Scientist: The target is a CZB domain-containing protein from Sessilibacter corallicola.

Target sequence: MSEEVYWQVINAKKAHRKWIGYAQLLIERGEVDEEMVPTNETECCFGQWYYSEGQQLIDIPVFKEIGLVHEQLHAKYNEIFAILFREEESGLFAKLFGKKTKVSDEDLMKAKSKCHELNTLSHQLTDKINLLIKEMKLKEA

Starting minibinder: SPSRRERFIAIVLERARAILKANPGLTWEQVSALVELPGLDALDDPLDGSIQELFAESDARARELYEEAQAQ

This is the structural model for those sequences.
Amino acid sequence: MSEEVYWQVINAKKAHRKWIGYAQLLIERGEVDEEMVPTNETECCFGQWYYSEGQQLIDIPVFKEIGLVHEQLHAKYNEIFAILFREEESGLFAKLFGKKTKVSDEDLMKAKSKCHELNTLSHQLTDKINLLIKEMKLKEA
Amino acid sequence: SPSRRERFIAIVLERARAILKANPGLTWEQVSALVELPGLDALDDPLDGSIQELFAESDARARELYEEAQAQ
């Protein structure tokens, strides 16, 4: 296994950490931003790697587990996105009144509760990525 | 007390120092990739700037440590 592939995994892990950081902050603000936090698992930077160059690692058992957790993570984020997304809030009116008029306190609390579950899945994903790195080194020895 | 931004940056710098000490000879790009960003859920005050600016500042500050380490 080449050193290039090792650094691909390290970079993909970092990309996921950025994705979750953006998501956490946006959720705290009751906001969404599909460019910074893609909802589709194949469009985030981690997912782009996983479903392309990452596939060369398919023979390592934990690799498939990573995909399952990643799908669960995006499914959870889509639940949060559905709570926070407000199409009527994109006009001049929404800009004048800010996010306090966009999302109810009840919905914001629901989104924050689900964010705890999202963070748990992110930790699980990170742990499995670390195991992938360990398994890659074992196959090399 | 330090702001949420200041605490985030302090953690990044602590992690960068540890990486530099344990891994002499890495490129900046490799050091940057290894620095894990802290979670925002442990910080309890509002962030007063954009997340992009926070990531860029933390990265720039960690790069300064890298360059200082290379000069020694």

Colleague: All the structures and binding outcomes we discuss are computed, not measured.

Scientist: Round one is Q30->D/L47->Y/I51->V. Binder Q30 rests on target W7, L47 has a backbone hydrogen bond with target R29, and I51 lies against target Y22 and L25. Is predicted binding left intact?

Colleague: No, it is impaired, and the binder's placement becomes uncertain. No single mutation can be blamed. The starting design remains the running best.

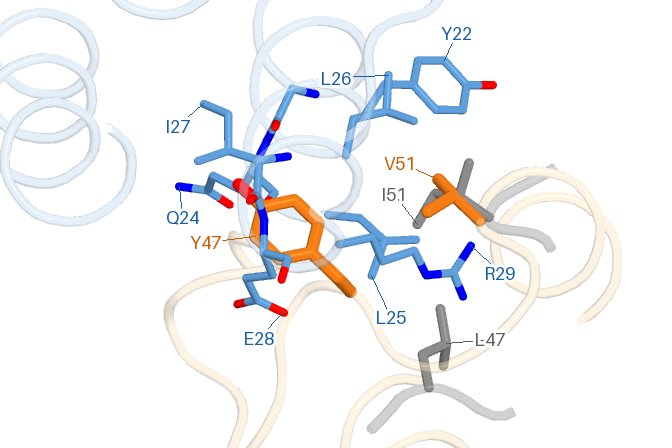
I51->V and L47->Y on the earlier pose near target Y22, L25 and R29, with old side chains gray, new ones orange and target residues blue. Throughout, dashed lines are the polar contacts of just the one model drawn; the description keeps to bonds found in a majority of the models.

Scientist: Binder R4 and E36 form salt bridges with target E28 and K13, while D41 grazes target Q24 and N119. Is R4->N/E36->Y/D41->L predicted to improve on the running best?

Colleague: No, it is a step backward, with no reliable docking. Removing two charge pairs is a plausible cause.

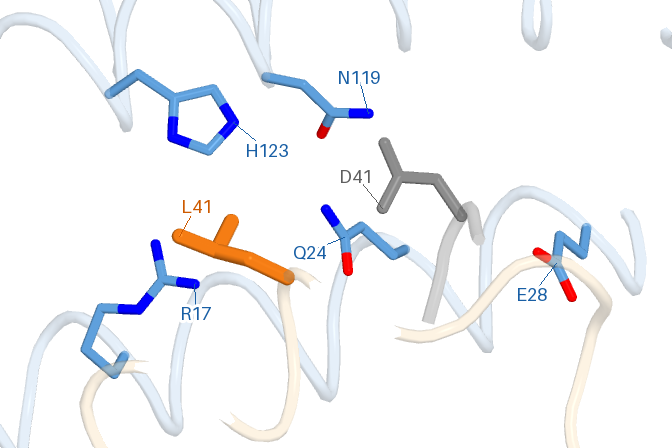
D41->L on the earlier pose, near target Q24, N119 and H123.

Scientist: In the binder's loop, V35 has a backbone hydrogen bond with target K14, and L37 leans on target K14 and K18. Can V35->E/L37->Q/D41->H be regarded as beneficial?

Colleague: No, it is predicted to be detrimental, and its contacts are unresolved. Polar glutamine may suit the lysines' hydrocarbon stems poorly, though it isn't tested alone.

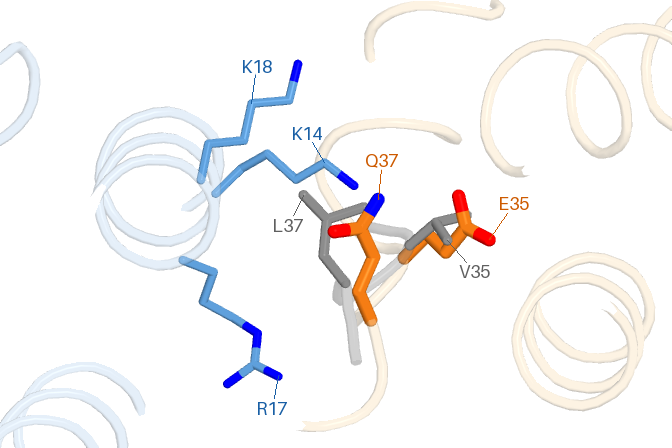
L37->Q and V35->E beside target K14, R17 and K18.

Scientist: If we make L47->D, at the loop residue bonded to target R29, do we lose affinity?

Colleague: Yes, predicted affinity falls, and no clear arrangement emerges. Aspartate near arginine looks attractive, but leucine's nonpolar bulk may matter more.

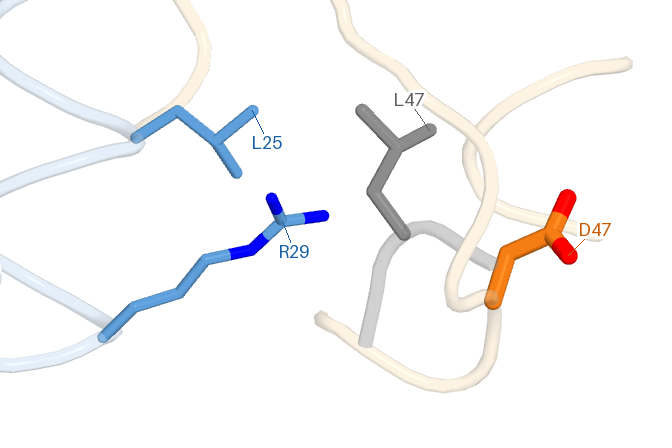
L47->D on the earlier pose, near target L25 and R29.

Scientist: E64, in the binder's third helix, has no lasting target contact. Does E64->A leave binding intact?

Colleague: Yes, and it improves predicted binding, so it joins the running best. Alanine makes no lasting contact either, so the interface doesn't explain the gain.

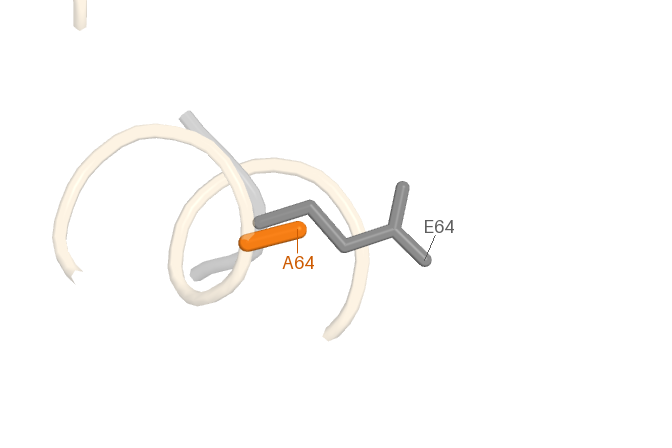
E64->A, with no target residue near enough to draw.

Scientist: In the binder's second helix, Q30 and L34 cover target W7, and L34 also meets target I10. Loop residue D48 skims target R29. Is Q30->M/L34->M/D48->Q a predicted improvement?

Colleague: No, a large step backward, without a dependable pose. Flexible methionines might fit that hydrophobic patch less well, but the three effects can't be separated.

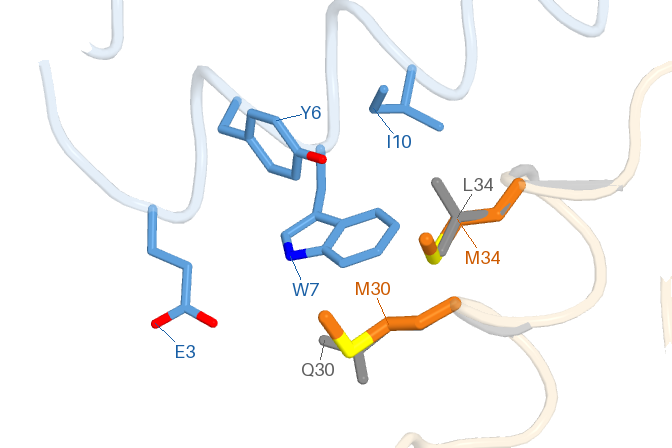
L34->M and Q30->M on the earlier pose, near target W7 and I10.

Scientist: Binder S32, in the same helix, shares a backbone hydrogen bond with target K14. Is S32->W beneficial?

Colleague: No, it is predicted to be highly detrimental. The binder's position is unclear; perhaps tryptophan is too bulky for such a close approach.

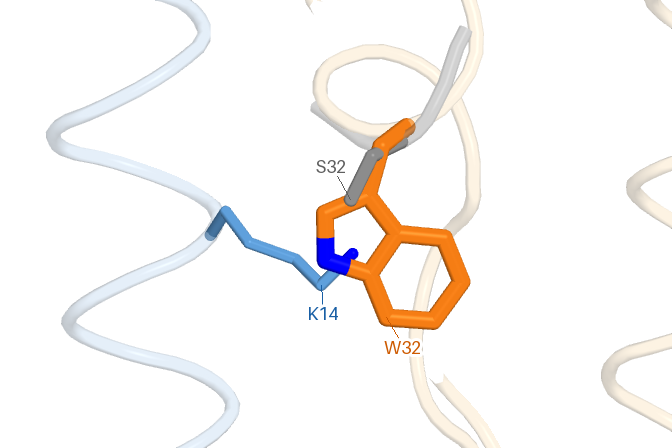
S32->W on the earlier pose, beside target K14.

Scientist: If we make L37->M, replacing the loop leucine against target K14 and K18, do we lose affinity?

Colleague: Yes, predicted affinity falls sharply, leaving no trustworthy contacts. Methionine is also hydrophobic, which suggests that leucine's branched shape matters.

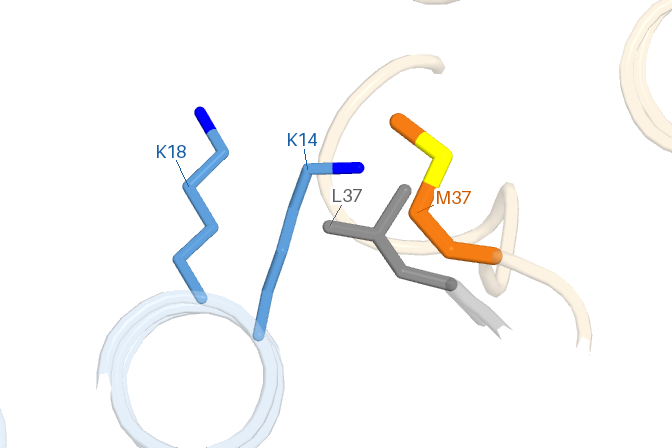
L37->M beside target K14 and K18.

Scientist: Further along that loop, P38 brushes target R17, while L40 sits on target G21 and has a backbone hydrogen bond with target Q24. Does L37->F/P38->F/L40->F leave binding intact?

Colleague: No, modelled binding is badly impaired and the pose is unsettled. Three rings may crowd the loop, or losing proline may loosen it.

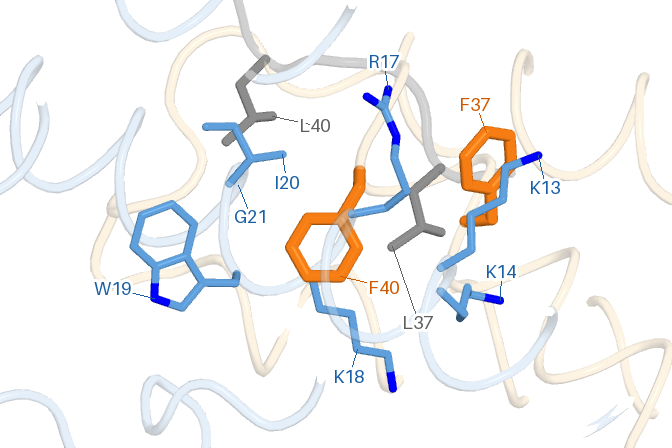
L40->F and L37->F on the earlier pose, near target K14, K18 and G21.

Scientist: The next round is L37->D/I51->A/F55->R. Binder L37 meets the target lysines; in the third helix, I51 touches target Y22 and L25, and F55 target K18 and Y22. Is this predicted to beat the running best?

Colleague: No, it is far behind, with no convincing complex. Stripping three hydrophobic contacts at once is the likely reason.

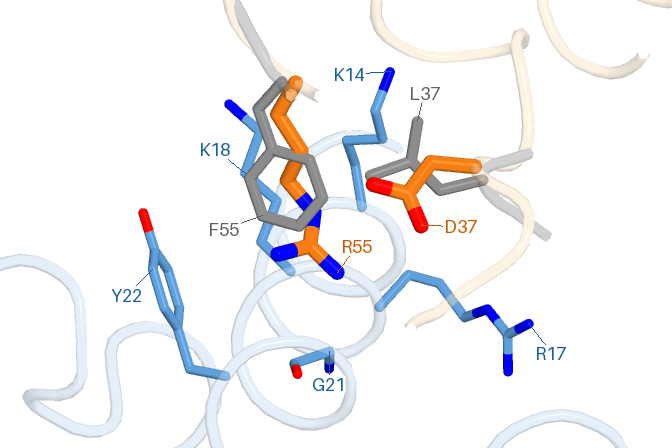
F55->R and L37->D on the earlier pose, near target K14, K18 and Y22.

Scientist: Can F55->L alone, replacing that ring against target K18 and Y22, count as beneficial?

Colleague: No, the prediction is strongly detrimental, and the placement is doubtful. Leucine probably can't match the broad surface that phenylalanine offers the tyrosine.

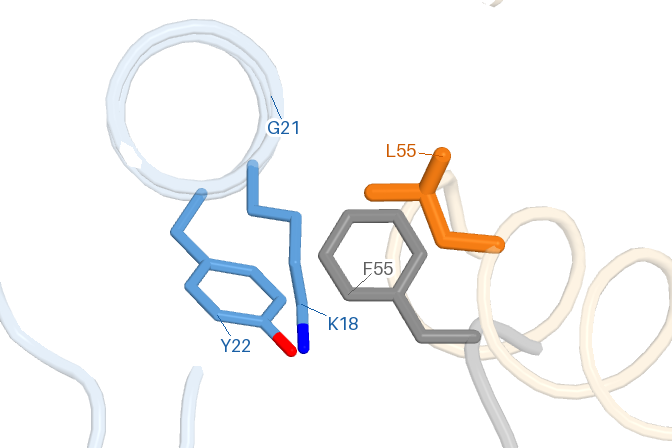
F55->L beside target K18, G21 and Y22.

Scientist: In the running best, loop residue E36 only lightly contacts target K13 and T126. Do we lose affinity with E36->R?

Colleague: Yes, expected affinity drops steeply. The new contacts are uncertain, but a positive charge may be repelled by target K13.

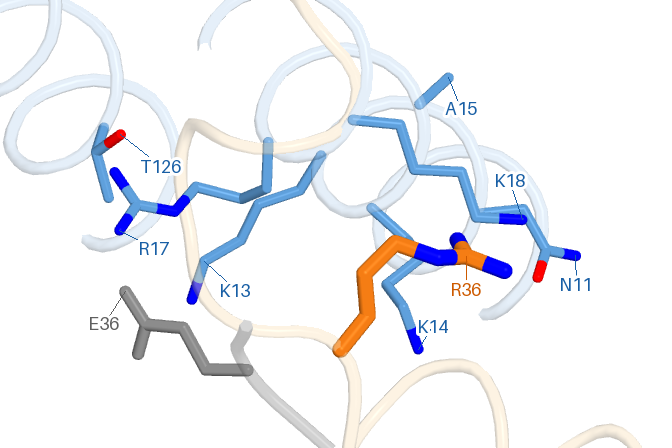
E36->R on the earlier pose, near target K13, R17 and T126.

Scientist: Binder A33, in the second helix, nestles against target W7. Does A33->M leave binding intact?

Colleague: No, it impairs predicted binding, and the fit is undetermined. There may be room for only a small side chain.

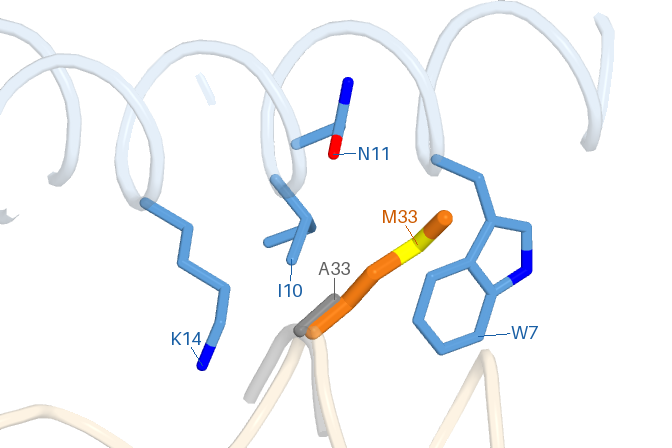
A33->M near target W7, I10, N11 and K14.

Scientist: Binder F8, in the first helix, has no persistent target contact. L40 meets target G21 and Q24, and Q52, in the third helix, rests on target Y22. Is F8->Y/L40->F/Q52->D predicted to be an improvement?

Colleague: Yes, a large one, and all three enter the running best. F40 keeps the backbone hydrogen bond and spreads over target G21, Q24 and L25. Binder D52 hydrogen-bonds to target Y22, D41 now lies against target H123, and Y8 still lacks steady contact. Glycine has no side chain, so target G21 plausibly leaves room for a ring, though no mutation earns sole credit. The earlier loss involving L40->F may therefore reflect its companions.

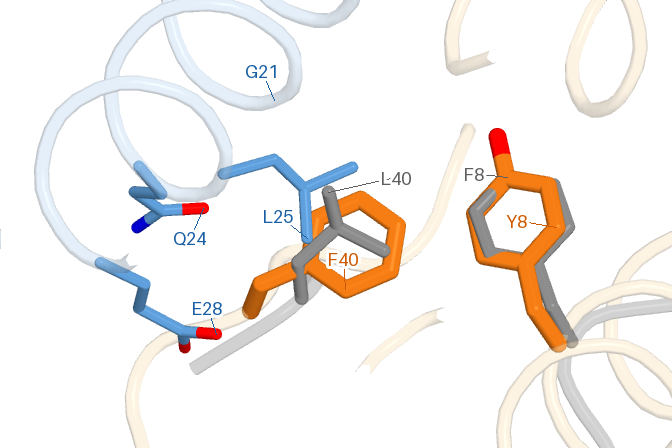
L40->F and F8->Y, with target G21, Q24, L25 and E28.

Scientist: Binder F55 now lies over target G21 and Y22. Is F55->L beneficial in this setting?

Colleague: No, it is again predicted to be very detrimental. Leucine touches target K18 and Y22 instead. Binder S32 gains a hydrogen bond to target K14, but V35 loses its backbone bond there, and D41 loses its hydrogen bond to target Q24 and its contact with target H123. The ring seems to help seat the loop too.

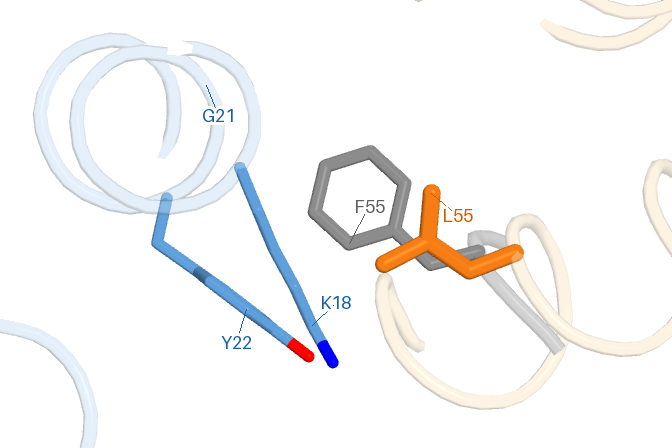
F55->L near target K18, G21 and Y22.

Scientist: In the binder's loop, F40 covers target G21, Q24 and L25, D48 just reaches target R29, and G49 has a backbone hydrogen bond with that arginine. If we make F40->I/D48->W/G49->Y, do we lose affinity?

Colleague: Yes, predicted affinity falls greatly, with no credible docking. Losing the ring or glycine's backbone freedom could each contribute.

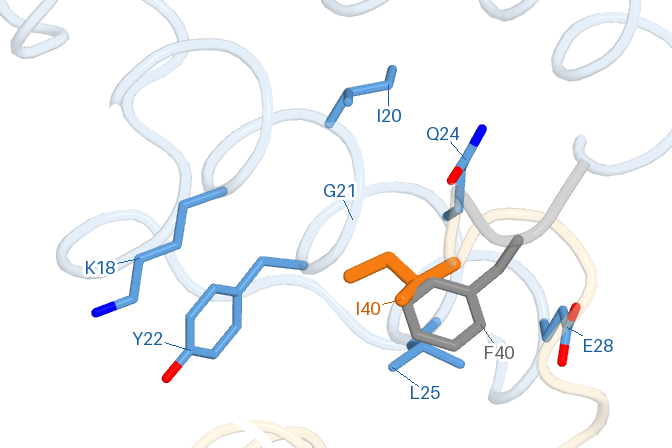
F40->I on the earlier pose, near target G21, Q24 and L25.

Scientist: Which design is best overall?

Colleague: The one carrying F8->Y/L40->F/Q52->D/E64->A. It is predicted to be far better than the start, with a confidently modelled interface.

Final sequence: SPSRRERYIAIVLERARAILKANPGLTWEQVSALVELPGFDALDDPLDGSIDELFAESDARARALYEEAQAQ

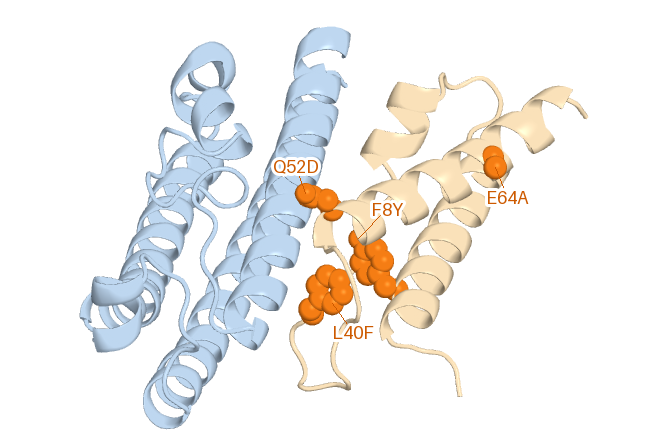
The final complex, with the target pale blue, the binder pale orange and side chains that differ from the start as orange spheres.

Scientist: What does this target want from a binder?

Colleague: The predictions favor closely fitted hydrophobic side chains: leucine at binder position 37 against target K14 and K18, phenylalanine at 55 over target G21 and Y22, leucine at 47 on target L25, and little alanine at 33 against target W7. Single mutations support each of these. Binder F40 over target G21, D52 bonded to target Y22, Q30 and L34 on target W7, and I51 on target Y22 and L25 also belong to the favored interface, but are only tested in combinations.

Around them, the predictions favor keeping the polar contacts: binder R4 and E36 paired with target E28 and K13, binder D41 hydrogen-bonded to target Q24 and H123, and the backbone bonds with target K14, R17, Q24 and R29. In the binder, they disfavor bulk at 32 or 33, arginine at 36, aspartate at 47, and even mild swaps such as methionine at 37 or leucine at 55.